Side-chain replacements in a minibinder against an RNase H type-1 domain-containing protein

Target sequence, possibly one domain of the protein: MRHTFMMQKIFVNADGGARGNPGPAAVGIVIYDEQKNLVECYKAYIGETTNNVAEYMALIKALQLAANHTRDEVHVFMDSELVIKQMKGHYRVKASHLLAFFEEAKKCERIFRKVVYTNVSRNTAFQVAADQLVNDALDET

Starting binder, 64 residues: ESEEEKKKEKLLAEIFRRMMSVIQALYKLDDDDDESDDESDKRRRELLEELRALIRAWFNLSVQ

The target site comprised a strand around Ile46 to Thr49 and two helical stretches, Met57 to Gln64 and Ser96 to Lys107. The binder lay across it with two helices. All structures and binding effects were computed, and none was measured. Each mutant was compared with the baseline, the best design so far, initially the starting binder.

Predicted binding, given methionine 20 to aspartate, leucine 26 to glutamate and aspartate 30 to glutamate, dropped sharply. Binder position 20 lost its packing on target Thr49. Binder Glu26 hydrogen-bonded to target Ser96 but gave up leucine's packing on Ser96 and His97, while position 30 lost steady contact. Trading two nonpolar side chains for acids may have cost buried surface.

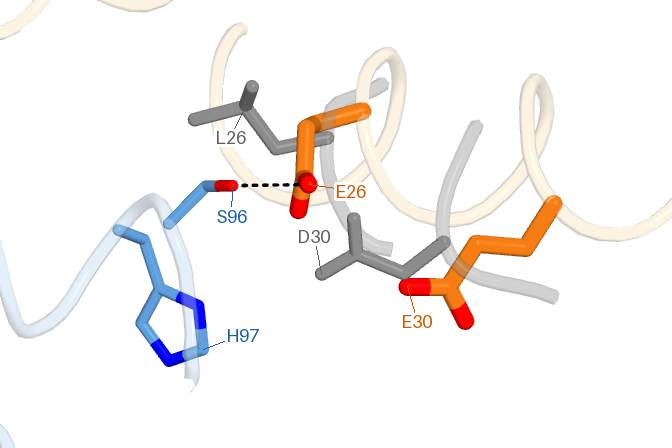
Leucine 26 and aspartate 30 to glutamate near target Ser96 and His97, with old side chains gray, new ones orange and target residues blue. The close-ups each come from a single predicted structure, whose polar contacts are dashed; the text follows the consensus of the predictions, so the two can differ.

As for lysine 7 to aspartate, serine 21 to alanine and serine 62 to aspartate, the mutant ended up with worse predicted binding. Binder position 62 exchanged hydrogen bonds to target Lys61 and Gln64 for a salt bridge with Lys61 and a hydrogen bond to Tyr42. The other two positions had no steady contacts, so the cause was unclear.

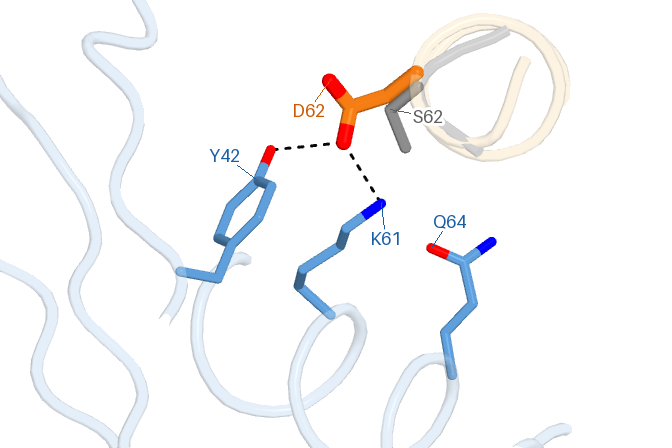
Serine 62 to aspartate, with target Tyr42, Lys61 and Gln64.

The modelled interface after phenylalanine 16 to histidine, leucine 26 to isoleucine and phenylalanine 59 to tryptophan was plausibly far less stable. The mutant could not be placed reliably. Binder Phe16 had covered the target strand and Met57, and binder Phe59 had covered target Met57, Ile60, Lys61 and Gln64, so two broad contacts were altered at once.

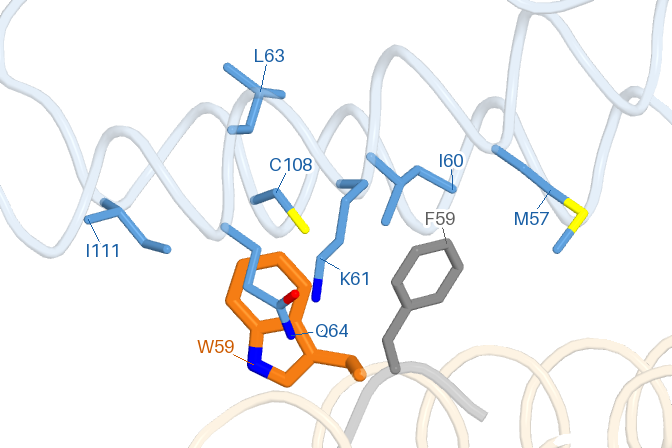
Phenylalanine 59 to tryptophan, with target Met57, Ile60, Lys61 and Gln64.

Predicted affinity with phenylalanine 16 to isoleucine, aspartate 30 to threonine and serine 62 to alanine was severely compromised. Binder Ile16 kept most of the ring's partners but missed target Thr49. Hydrogen bonds to target Ser96, Lys61 and Gln64 disappeared, as did one from binder Tyr27 to target His97, suggesting a loosening across the site.

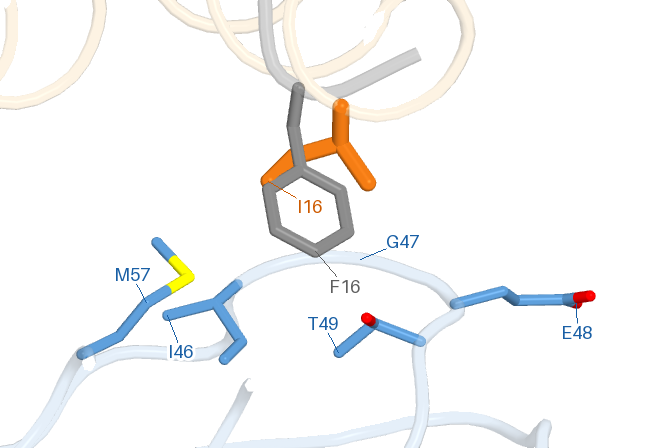
Phenylalanine 16 to isoleucine, with target Ile46, Gly47, Thr49 and Met57.

Given isoleucine 23 to phenylalanine, isoleucine 55 to leucine and arginine 56 to glutamate, computed binding fell steeply. No dependable pose emerged. Both isoleucines had rested on target Phe101, and their new shapes may have outweighed any relief of the repulsion between binder Arg56 and target Lys107.

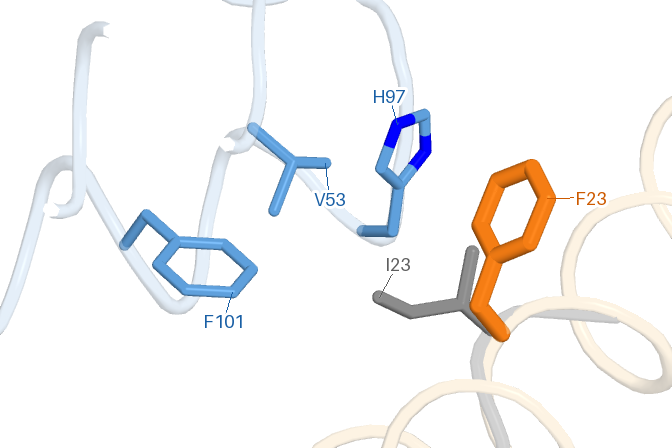
Isoleucine 23 to phenylalanine, overlaid on the baseline pose, with target Val53, His97 and Phe101.

With phenylalanine 16 to tyrosine, leucine 51 to glutamate and isoleucine 55 to glutamine, the binder was predicted to bind far worse. Its placement was uncertain. All three replacements added polar groups at packing positions, two facing target Ala100, where shedding water would probably be costly.

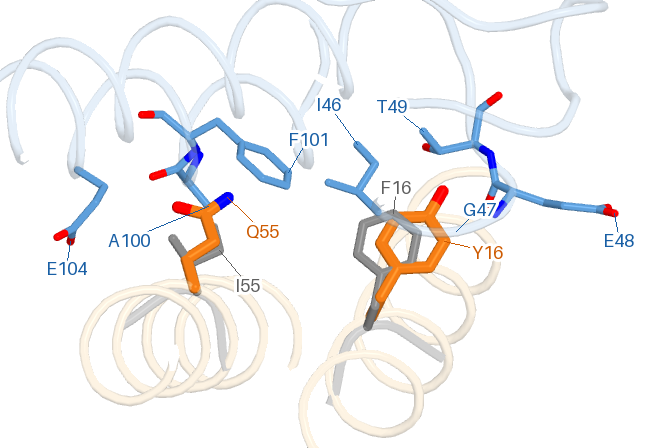
Phenylalanine 16 to tyrosine and isoleucine 55 to glutamine, overlaid on the baseline pose, with target Ile46 to Thr49, Ala100, Phe101 and Glu104.

After phenylalanine 16 to histidine, methionine 19 to proline and leucine 51 to methionine, the computed interface looked much less stable. Binder His16 lay against target Tyr45, Ile46 and Gly47, leaving Thr49 and Met57, and binder position 51 traded target His97 for Phe101. Proline lost methionine's faint contacts and, lacking a backbone amide hydrogen, may have disturbed the first helix.

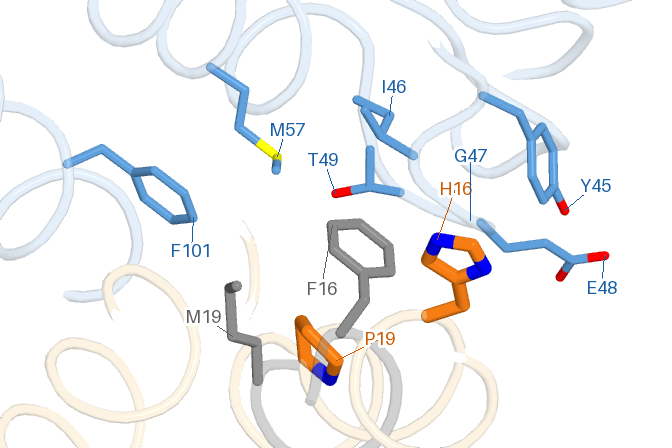
Phenylalanine 16 to histidine and methionine 19 to proline, with target Tyr45 to Thr49, Met57 and Phe101.

Expected affinity for aspartate 30 to tyrosine, arginine 56 to asparagine and phenylalanine 59 to isoleucine was greatly reduced. The mutant lacked the carboxylate that had bonded to target Ser96 and the ring that had spanned target Met57 to Gln64. Without a trustworthy pose, the new contacts could not be read.

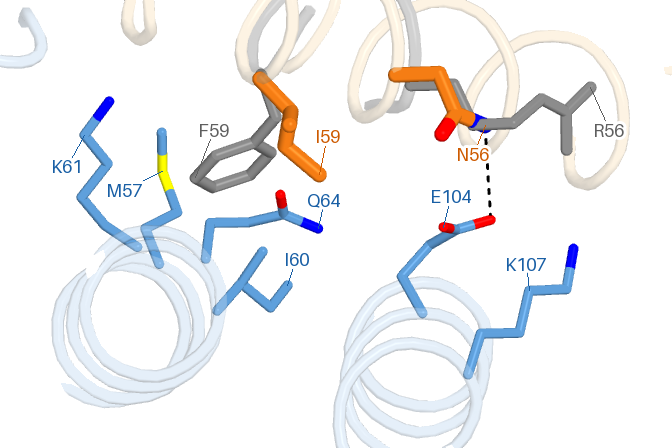
Phenylalanine 59 to isoleucine and arginine 56 to asparagine, with target Met57, Ile60, Gln64 and Lys107.

Modelled binding, given arginine 52 to glycine, phenylalanine 59 to tryptophan and valine 63 to alanine, dropped heavily. Glycine removed a salt bridge to target Glu103, and alanine gave up packing on target Gln64. Binder Trp59 stayed on the target helix but lost Met57 and the backbone hydrogen bond to Gln64, perhaps because the larger ring seated poorly.

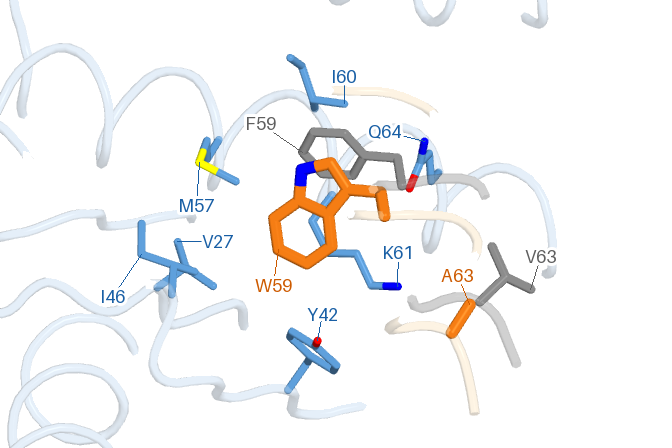
Phenylalanine 59 to tryptophan and valine 63 to alanine, with target Met57, Ile60, Lys61 and Gln64.

As for isoleucine 23 to leucine, arginine 52 to valine and valine 63 to serine, predicted binding ended up weaker. Binder Leu23 kept target His97 and Phe101. Valine packed against target Ala100 in place of the Glu103 salt bridge, and serine only grazed target Lys61 and Gln64. Packing was also gained elsewhere, so the contacts offered no clear explanation.

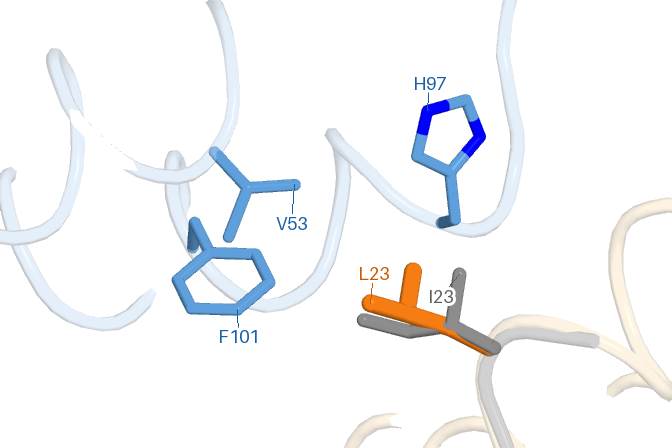
Isoleucine 23 to leucine, with target Val53, His97 and Phe101.

The interface after methionine 20 to tyrosine, leucine 48 to histidine and leucine 51 to isoleucine was predicted to be far less stable. Tyrosine met target Glu48 instead of Thr49, histidine bonded to the target Ser96 backbone, and isoleucine met target Phe101 instead of His97. Despite several new contacts, binder Phe16, Ile55 and Phe59 each lost a partner, suggesting that added bulk shifted the fit.

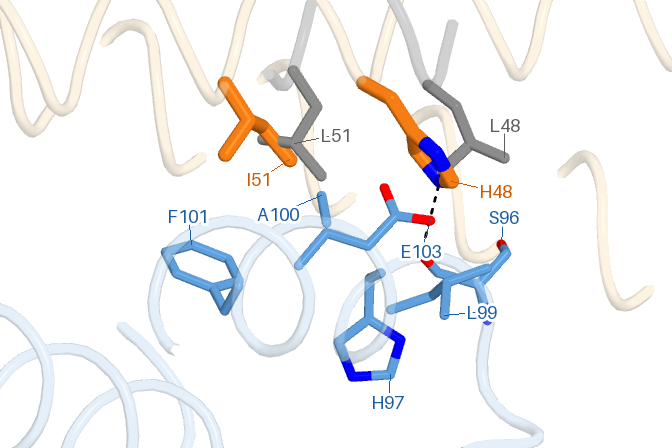
Leucine 48 to histidine and leucine 51 to isoleucine, with target Ser96, His97, Ala100 and Phe101.

Predicted affinity for glutamate 3 to proline, methionine 20 to glutamate and arginine 52 to glycine was improved. Binder Glu20 kept the packing on target Thr49 and added a hydrogen bond, plausibly through reach that the shorter aspartate had lacked. Glycine again removed the bridge to target Glu103, while binder Arg56 settled against target Glu104. Proline made no steady contact. No single replacement could be credited, and all three entered the baseline.

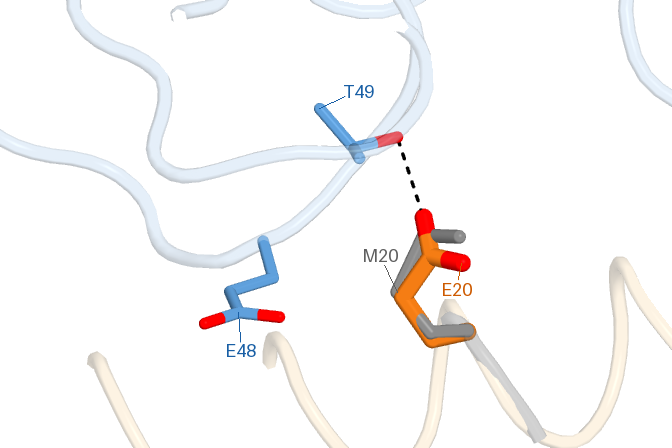
Methionine 20 to glutamate, with target Glu48 and Thr49.

Computed binding, given phenylalanine 16 to asparagine, glutamate 20 to valine and leucine 51 to alanine, fell far below the new baseline. No reliable pose was found. Valine's side chain could not hydrogen-bond to target Thr49, and the two smaller residues probably left the target strand and the patch around Phe101 poorly covered.

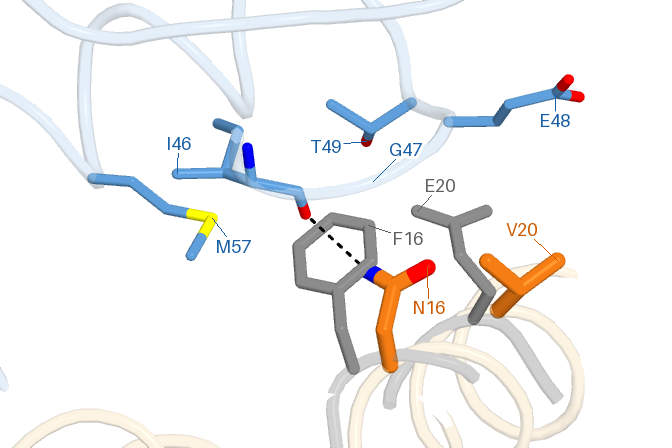
Phenylalanine 16 to asparagine and glutamate 20 to valine, with target Ile46 to Thr49 and Met57.

As for tyrosine 27 to glutamate, leucine 48 to isoleucine and valine 63 to alanine, the binder ended up with better predicted binding. Binder Glu27 lay against target His97, whereas the tyrosine had no steady contact in this baseline. Isoleucine added target Ala100 to the existing Ser96 contact, and binder Met19 gained packing on target Met57 and Phe101. These gains may have outweighed alanine's reduced contact with target Gln64. All three replacements were carried forward.

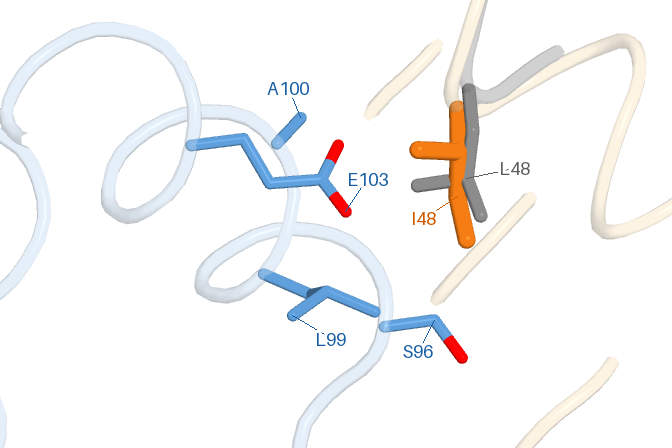
Leucine 48 to isoleucine, with target Ser96, Leu99, Ala100 and Glu103.

The modelled interface after methionine 19 to isoleucine, glutamate 20 to histidine and tryptophan 58 to leucine was plausibly much less stable. Isoleucine lost hold of target Met57 and Phe101, histidine lost the bond to target Thr49, and leucine only brushed target Met57, where tryptophan had covered both it and Ile46. The nonpolar centre was probably left underfilled.

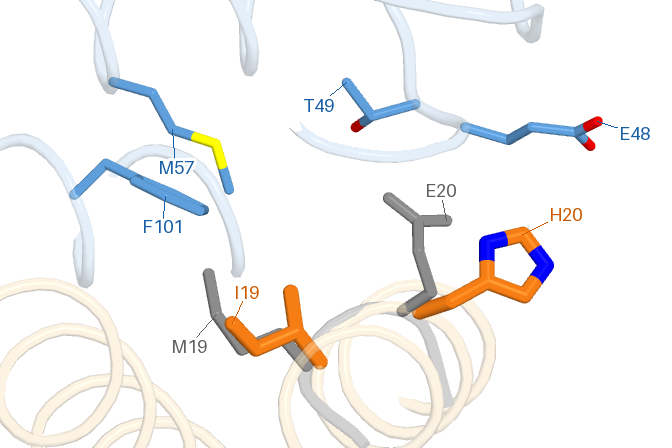
Glutamate 20 to histidine and methionine 19 to isoleucine, with target Glu48, Thr49, Met57 and Phe101.

Expected affinity for lysine 7 to aspartate, arginine 44 to asparagine and serine 62 to aspartate was essentially unaltered. Binder Asp62 replaced a hydrogen bond to target Lys61 with a salt bridge and again engaged target Tyr42. Asparagine kept arginine's hydrogen bond to target Ser96 without its packing, and position 7 still had no steady partner. The added charge pair may have barely repaid its desolvation. The baseline stood.

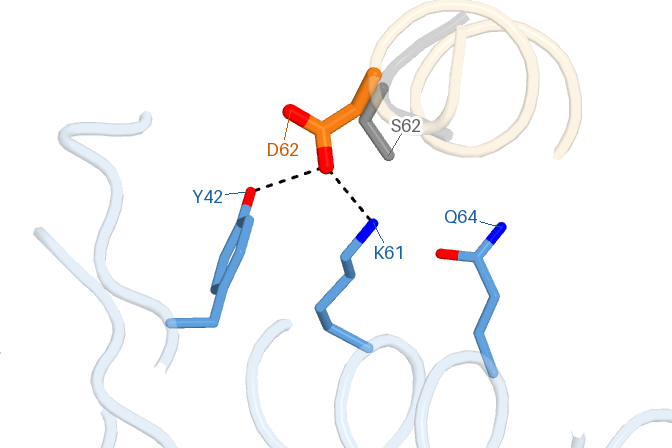
Serine 62 to aspartate beside target Tyr42, Lys61 and Gln64.

Predicted binding, given alanine 25 to lysine, arginine 44 to asparagine and asparagine 60 to alanine, stayed about level. Binder Asn44 again preserved the bond to target Ser96. Before and after, binder position 25 had no steady contact and position 60 only skimmed target Gln64, consistent with little effect. The baseline was kept.

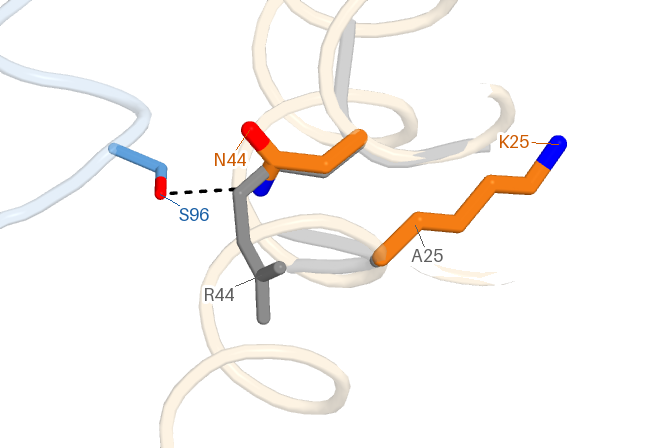
Arginine 44 to asparagine and alanine 25 to lysine, with target Ser96.

With phenylalanine 16 to isoleucine, aspartate 30 to serine and phenylalanine 59 to arginine, the binder was predicted to bind worse. Isoleucine retained only target Ile46, and serine lost the hydrogen bonds to target Ser96. Binder Arg59 left target Met57 and Lys61 but lay along Ile60, Gln64 and Cys108 and formed a salt bridge with Glu104, which apparently did not offset the losses.

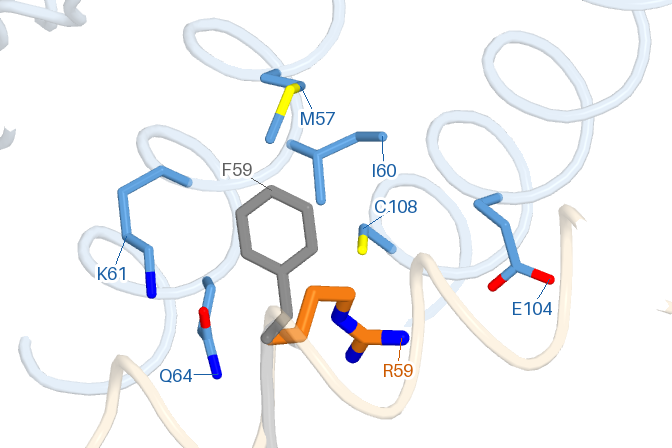
Phenylalanine 59 to arginine, with target Met57, Ile60, Gln64, Glu104 and Cys108.

The best design overall combined glutamate 3 to proline, methionine 20 to glutamate, tyrosine 27 to glutamate, leucine 48 to isoleucine, arginine 52 to glycine and valine 63 to alanine. It was predicted to bind better than the start, with a confidently modelled interface.

Final binder: ESPEEKKKEKLLAEIFRRMESVIQALEKLDDDDDESDDESDKRRRELIEELGALIRAWFNLSAQ

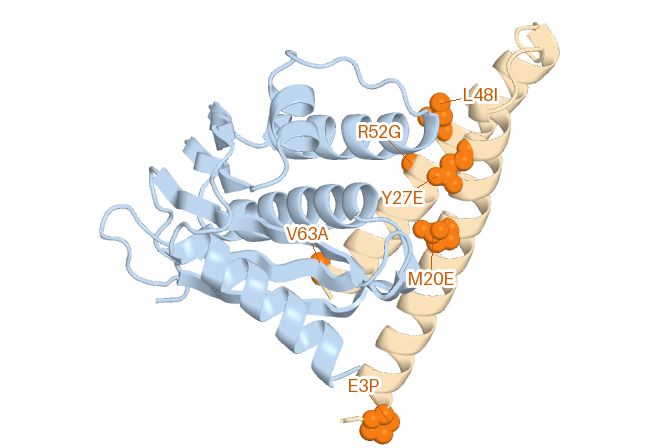
The final complex, with the target pale blue, the binder pale orange and side chains differing from the start as orange spheres.

The predictions favored a binder with a well-filled nonpolar centre. On the binder, that meant Phe16 against the target strand, Trp58 and Phe59 around target Met57, Met19 between target Met57 and Phe101, and aliphatic Ile23, Ile48, Leu51 and Ile55 along target Ser96 to Phe101. At the rim, they favored binder Glu20 hydrogen-bonding to target Thr49 and binder Asp30 to target Ser96, with binder Glu27 beside target His97. Arginine or asparagine served at binder position 44, and the salt bridge to target Glu103 was dispensable.

The predictions disfavored mutants that replaced either interface phenylalanine, altered binder Met19, Ile23, Leu26, Asp30, Leu51 or Ile55, or shrank Trp58, and mutants adding a salt bridge at position 59 or 62 showed no net gain. Because replacements always came in threes, these preferences remained inferences from combinations.